Client: The target is an HTH cro/C1-type domain-containing protein: MVKVADLPSFDMAESLKTEEDIVMYLNMVLEDNDPAELAHALGVIAKARGMTQIANDAGIGREALYKALRQNSAPRFDTINRVVNAIGLKLTIQAP

The starting design is an 83-residue minibinder: MTLERFRRKVAERALKQGAANIDESDVEDILRKLPLIEHMVAAPVDGRYAIVLAVRDGGEFKHVHLIASRELYERLVRALAAR

In silico complex, binder last:
Amino acid sequence: MVKVADLPSFDMAESLKTEEDIVMYLNMVLEDNDPAELAHALGVIAKARGMTQIANDAGIGREALYKALRQNSAPRFDTINRVVNAIGLKLTIQAP
Amino acid sequence: MTLERFRRKVAERALKQGAANIDESDVEDILRKLPLIEHMVAAPVDGRYAIVLAVRDGGEFKHVHLIASRELYERLVRALAAR
């Protein structure tokens, strides 16, 4: 018998070492169209890159960043954009 | 790099970590928890599928990993697509 809560944990942050990894992960998450998932994903990336460094680069207090990126959060677009830029990426629009 | 290559990279790392092997009854329990699953990352490795699930658990997301046969993997894919 397997409960989802009892499955072994996988640290996704350990799989996000390069910019290429981060870009692919974010693109995968964005296909789900779920703001809470996006907030969580940015939190995973911030953990991988260093929460304090990302907060400083985004111009956001560390605790404020932590709250904005927790599950069930719907962060403001300016927060999302600041965090993406702090990670070293830019949001762009592409026609299908 | 493509999304497919990224998914394979993640799945292969999960396999190296010694993910839990699941059987048919385990899949049924997982399917009862489908609303908690945000997405799945999987790739074939050595005739099996290594799978990472992004799940909600008590107000936070976590990632868990498992190994399944192709048949069980295909059941998960169909169920996630249908919700």

How does it sit on the target?

Consultant: All structures and binding changes here are computed predictions, not experimental observations. The binder's first helix lays L3 against target M24 and M28, and F6 against target L16, D21, M24 and Y25. Further along, V10, R13, A14 and Q17 gather around target F10. The second helix meets the target's N-terminal V2 and V4. In the binder's third strand, H63 and H65 form backbone hydrogen bonds with target F10 and P8, while F61 rests against target A36, E37 and H40. Each candidate is compared with the parent sequence, meaning the best design so far.

Client: What does H39R do in the first strand?

Consultant: It is predicted to be beneficial. H39 touches target M28 and hydrogen bonds to target E37. Arginine forms salt bridges with target D32 and E37 and hydrogen bonds to the backbone of target M28 and V29. Its reach and positive charge probably suit this acidic patch. H39R joins the parent sequence.

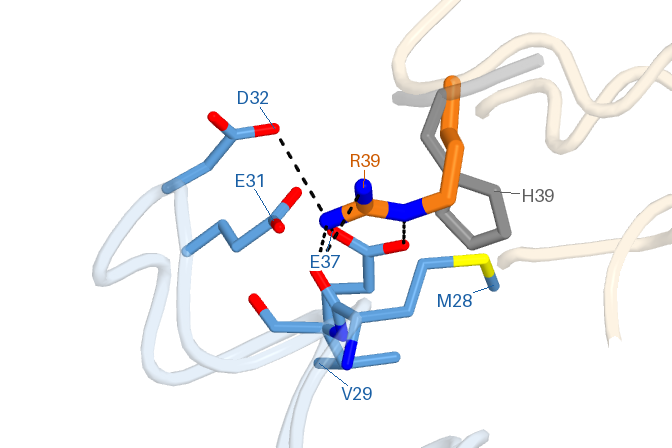
H39R, with the old side chain in gray, the new one in orange, and target residues including M28, V29, D32 and E37 in blue. Only one of the repeated predictions is pictured each time, with dashes for its possible hydrogen bonds; the discussion ignores those that don't recur across predictions.

Client: What about M1V with R7N?

Consultant: That pair is predicted to be strongly deleterious. Binder M1 lies against target E20, D21 and M24, and R7 in the first helix forms a salt bridge with target E31. Valine is shorter and asparagine is uncharged, so either could weaken this end of the interface, but the candidate has no reliable modelled position to confirm that.

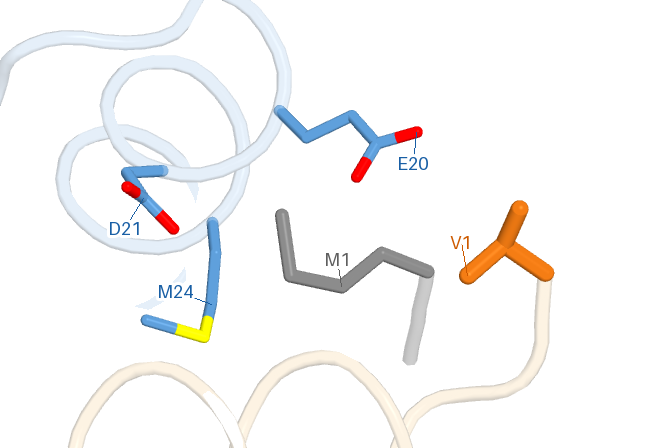
M1V beside target E20, D21 and M24.

Client: And Q17N in the first helix with D29W in the second?

Consultant: Together they are predicted to be strongly deleterious. Q17 touches target F10 and hydrogen bonds to the backbone of target D11, whereas D29 only grazes target M1 and V2. Asparagine may fall short of that backbone, or tryptophan may crowd the target's N terminus. The new arrangement is uncertain, and the two effects cannot be separated.

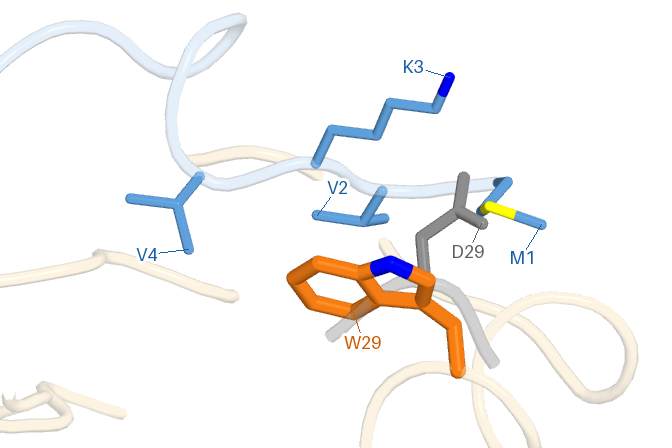
D29W near target M1, V2, K3 and V4.

Client: How does D29V with R39W fare?

Consultant: The prediction is strongly deleterious, with no dependable placement of the binder. Tryptophan cannot reproduce arginine's salt bridges to target D32 and E37, which is a plausible cost. Valine is also a poor helix former, so D29V may contribute.

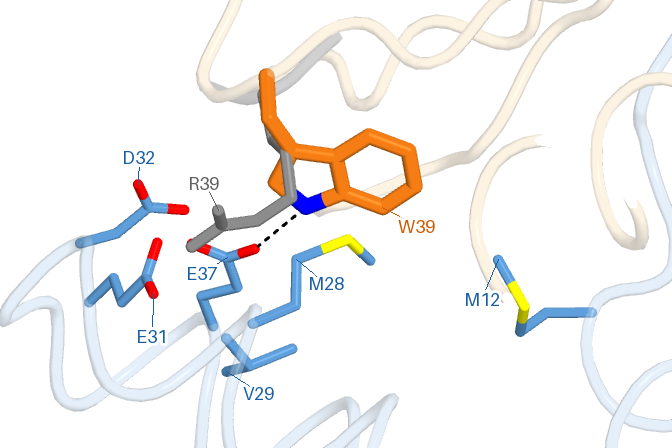
R39W among target M28, V29, D32 and E37.

Client: What happens with D29S alone?

Consultant: It is predicted to be neutral. Where aspartate makes only glancing contact, serine rests against target M1 and hydrogen bonds to the backbone of target V2. Binder F61 also gains contact with target Q71. These additions bring no clear predicted advantage, so the parent sequence keeps D29.

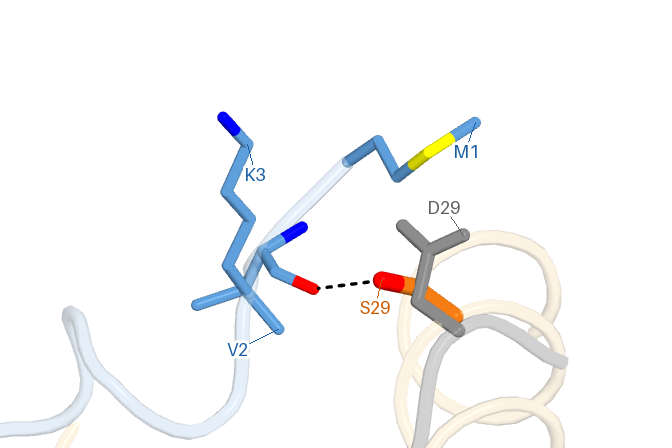
D29S next to target M1, V2 and K3.

Client: What about H65L in the third strand?

Consultant: This mutation is predicted to be deleterious. Leucine preserves the backbone pairing with target P8, but loses histidine's packing against target P8 and F10 and its hydrogen bond to the backbone of target S9. A flat, polar ring seems to fit this loop better than a branched hydrocarbon.

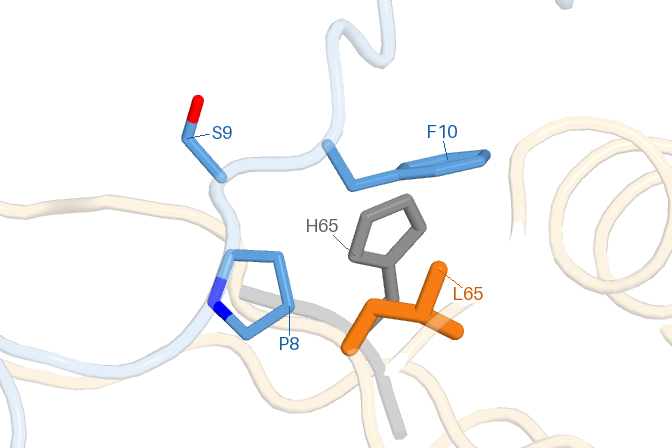
H65L alongside target P8, S9 and F10.

Client: And V10L combined with F61Y?

Consultant: The combination is predicted to be deleterious. Binder V10 sits against target F10 and M12, and binder F61 against target A36, E37 and H40. Both mutations enlarge side chains that are already in contact, so crowding is possible. Without a trustworthy structure for the candidate, neither can be singled out.

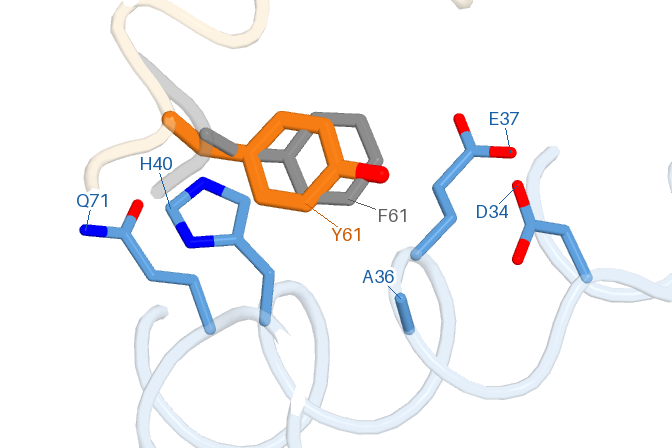
F61Y near target A36, E37, H40 and Q71.

Client: How does R39Y compare with the parent sequence?

Consultant: It is predicted to be strongly deleterious. Its contacts cannot be assigned reliably, but tyrosine lacks the charge that pairs arginine with target D32 and E37. Taken with the histidine and tryptophan candidates, this suggests that the site prefers a flexible, positive side chain to a ring.

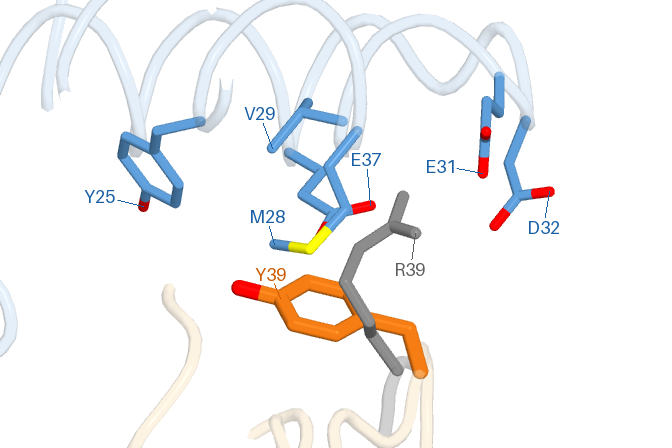
R39Y, overlaid on the earlier design's pose, with target M28, V29, D32 and E37.

Client: What does L66I do in the third strand?

Consultant: A deleterious effect is predicted. Both isomers touch target L7, but contacts shift elsewhere. Binder M1 loses target M24, binder I30 loses target V4, and the hydrogen bond to the backbone of target V2 passes from binder D26 to D29. Branching closer to the backbone may nudge the surrounding packing out of place.

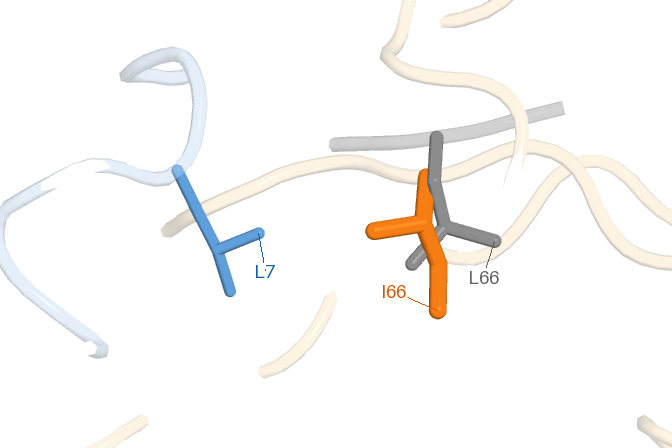
L66I beside target L7.

Client: What about V10F?

Consultant: That candidate is predicted to be strongly deleterious, and its placement is unresolved. Valine fits against target F10 and M12, where a phenyl ring may simply be too large. Limited room would also agree with the earlier candidate containing V10L, although that one carries another mutation.

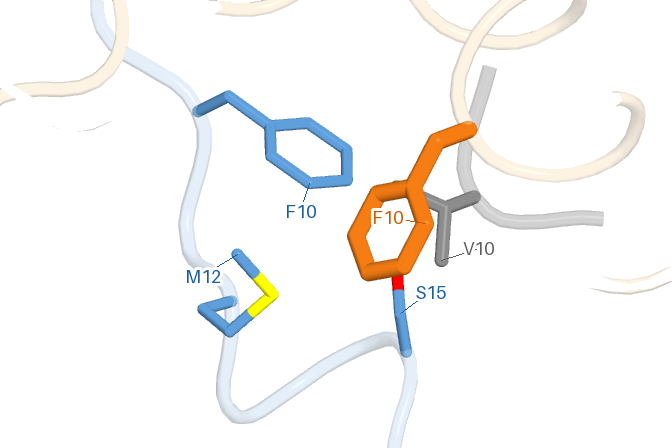
The binder mutation V10F with target F10, M12 and S15.

Client: And R56G in the second strand?

Consultant: It is predicted to be deleterious. R56 only brushes target A36 and N72, and the candidate has no well-defined docked structure, so contacts do not explain the result. Glycine might loosen the strand, or the positive charge might matter near the target's acidic residues.

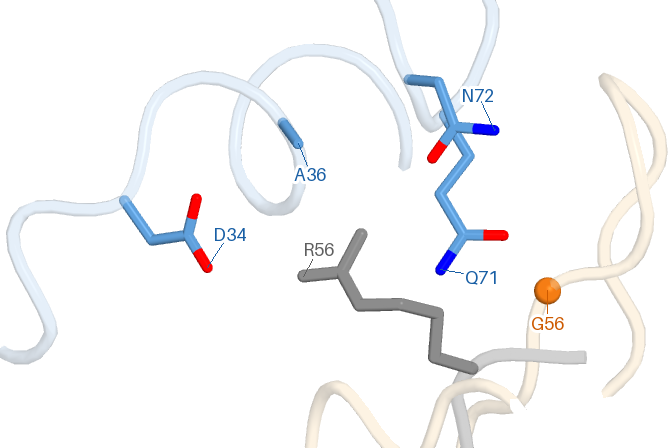
R56G near target D34, A36, Q71 and N72.

Client: How does K33Q in the second helix fare?

Consultant: This mutation is predicted to be beneficial. Lysine simply leans on target V4. Glutamine touches target K3 and V4 and hydrogen bonds to the backbone of target V2 and V4. An amide can both donate and accept hydrogen bonds, which probably suits this exposed stretch of backbone. Nearby, binder L36 gains contact with target V4, and binder D29 replaces D26 in bonding to target V2. The parent sequence now carries H39R and K33Q.

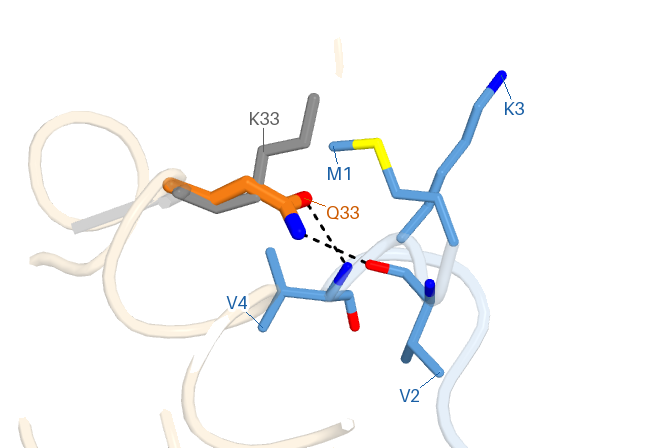
K33Q alongside target M1, V2, K3 and V4.

Client: What about T2R, near the binder's N terminus?

Consultant: The predicted effect is neutral. Threonine hardly reaches target M24, while arginine forms a salt bridge with target E20. However, binder M1 loses its hydrogen bond to that same glutamate and its packing against target M24. The gain and losses may cancel, and T2 stays.

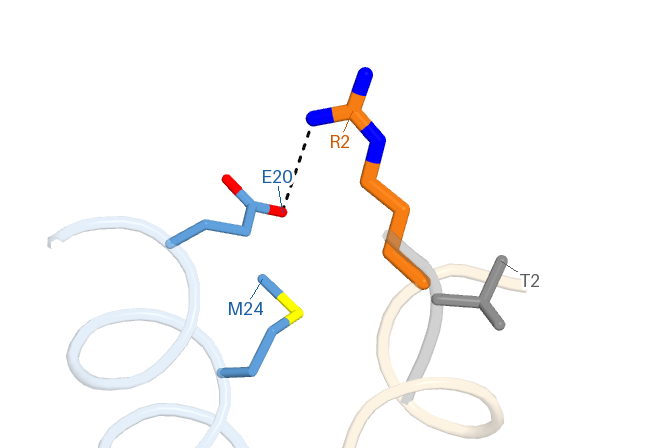
T2R near target E20 and M24.

Client: And A14Y with L53V?

Consultant: This pair is predicted to be strongly deleterious. A14 in the first helix sits directly against target F10, while L53 in the second strand only skims target V4. Tyrosine may not fit in alanine's space, and valine could disturb the binder's own packing. The modelled complex is too uncertain to distinguish these possibilities.

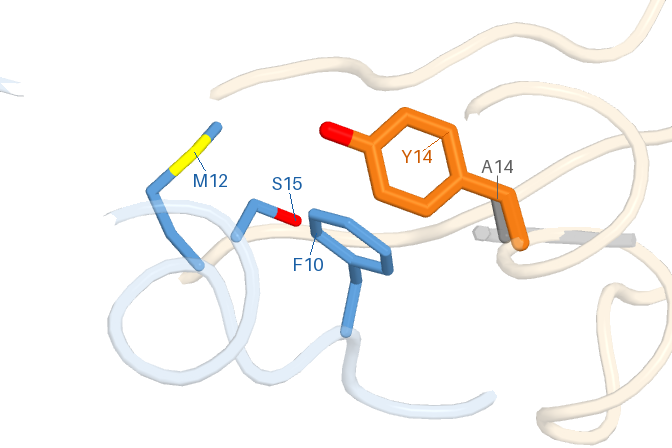
A14Y, overlaid on the earlier design's pose, with target F10, M12 and S15.

Client: What do L3Y and R13E do together in the first helix?

Consultant: They are predicted to be beneficial. Tyrosine keeps leucine's contacts with target M24 and M28, extends to target N27 and E31, and hydrogen bonds to E31 and the M28 backbone. Glutamate at binder position 13 still touches target F10 and E14, but loses arginine's hydrogen bond to target S15 and brings a like charge close to E14. Elsewhere, binder Q17 gains packing against target D11, and binder M1 loses its hydrogen bond to target E20. The tyrosine contacts look favorable, but neither mutation is assessed alone, so the credit belongs to the pair. Both enter the parent sequence.

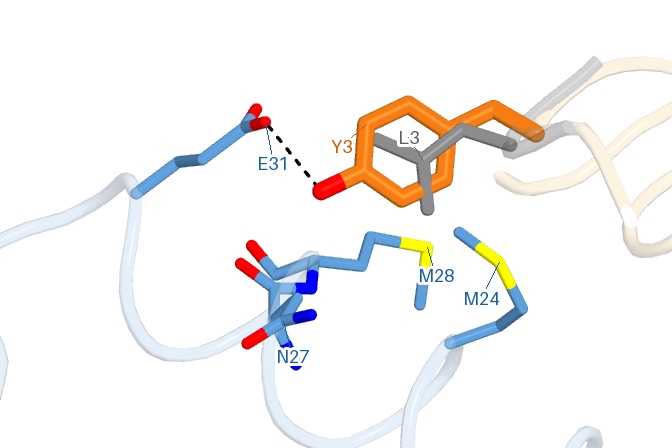
L3Y among target M24, N27, M28 and E31.

Client: What about E13W?

Consultant: It is predicted to be strongly deleterious. Tryptophan removes the like-charge pairing with target E14 and touches target F10, E14 and S15, so the contacts do not account for the drop. The position may tolerate flexible, polar side chains such as arginine and glutamate better than a bulky ring.

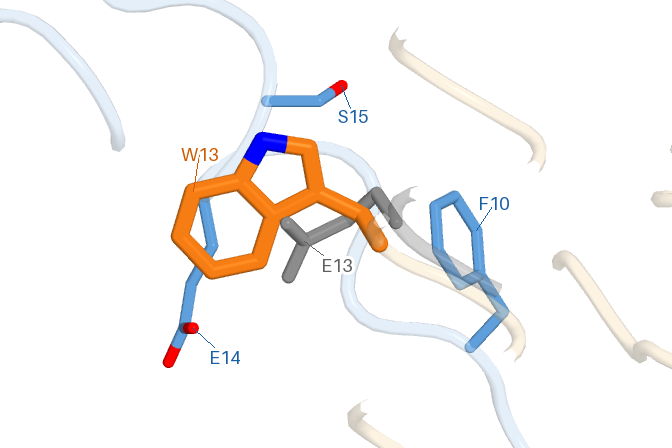
E13W beside target F10, E14 and S15.

Client: And Y3R with Q17N?

Consultant: The prediction for this pair is deleterious. Arginine forms a salt bridge with target E31 but gives up tyrosine's broad packing and its bond to the backbone of target M28. Asparagine scarcely reaches target F10 and loses glutamine's bond to the backbone of target D11. Binder E60 also loses its salt bridge with target R70, though binder I30 gains contact with target V4. Reduced packing at either mutated position could be responsible, and the parent sequence is unchanged.

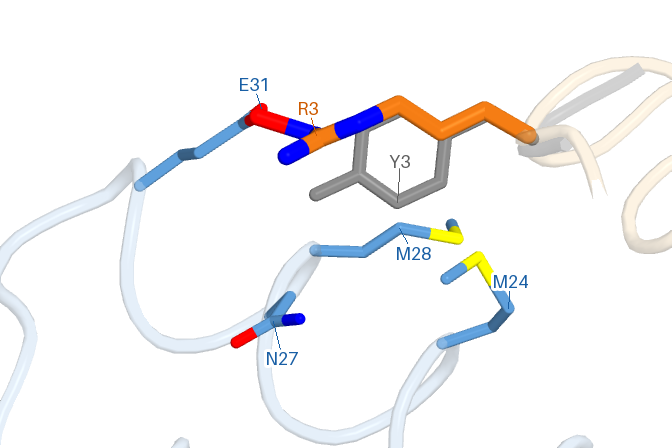
Y3R with target M24, N27, M28 and E31.

Client: Which design ranks highest overall?

Consultant: The one carrying L3Y, R13E, K33Q and H39R. It has a confidently modelled interface and is predicted to bind far better than the starting design. Its sequence is: MTYERFRRKVAEEALKQGAANIDESDVEDILRQLPLIERMVAAPVDGRYAIVLAVRDGGEFKHVHLIASRELYERLVRALAAR

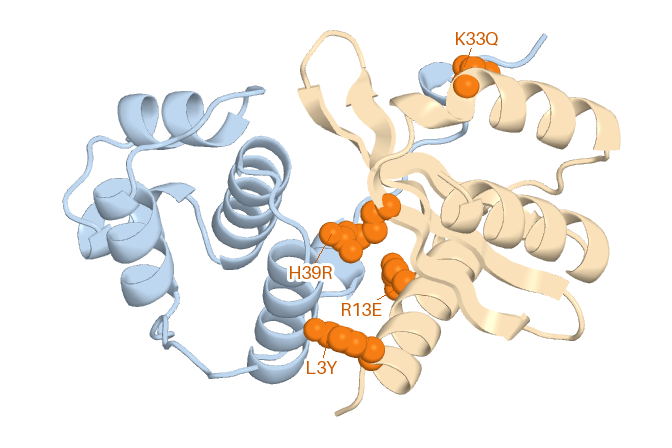
The whole final complex, with the target in pale blue, the binder in pale orange and the side chains that differ from the start as orange spheres.

Client: What does this target want from a binder?

Consultant: The predictions favor a close fit around target F10, with compact V10 and A14 on the binder and Q17 long enough to reach the neighboring target backbone. Binder H63 and H65 pair with that loop, and histidine is preferred to leucine at 65. Along the target helix bearing M24 and M28, the favored design places aromatic F6 and Y3, the latter supported only in combination with E13. It also uses a long, positive side chain at 39 for target D32 and E37, and an amide at 33 for the target's N-terminal backbone.

The predictions argue against large rings at binder positions 10, 13 and 39, and possibly 14, as well as glycine at 56 and isoleucine at 66. An added hydrogen bond or salt bridge at the rim, as with D29S or T2R, is not by itself expected to strengthen binding.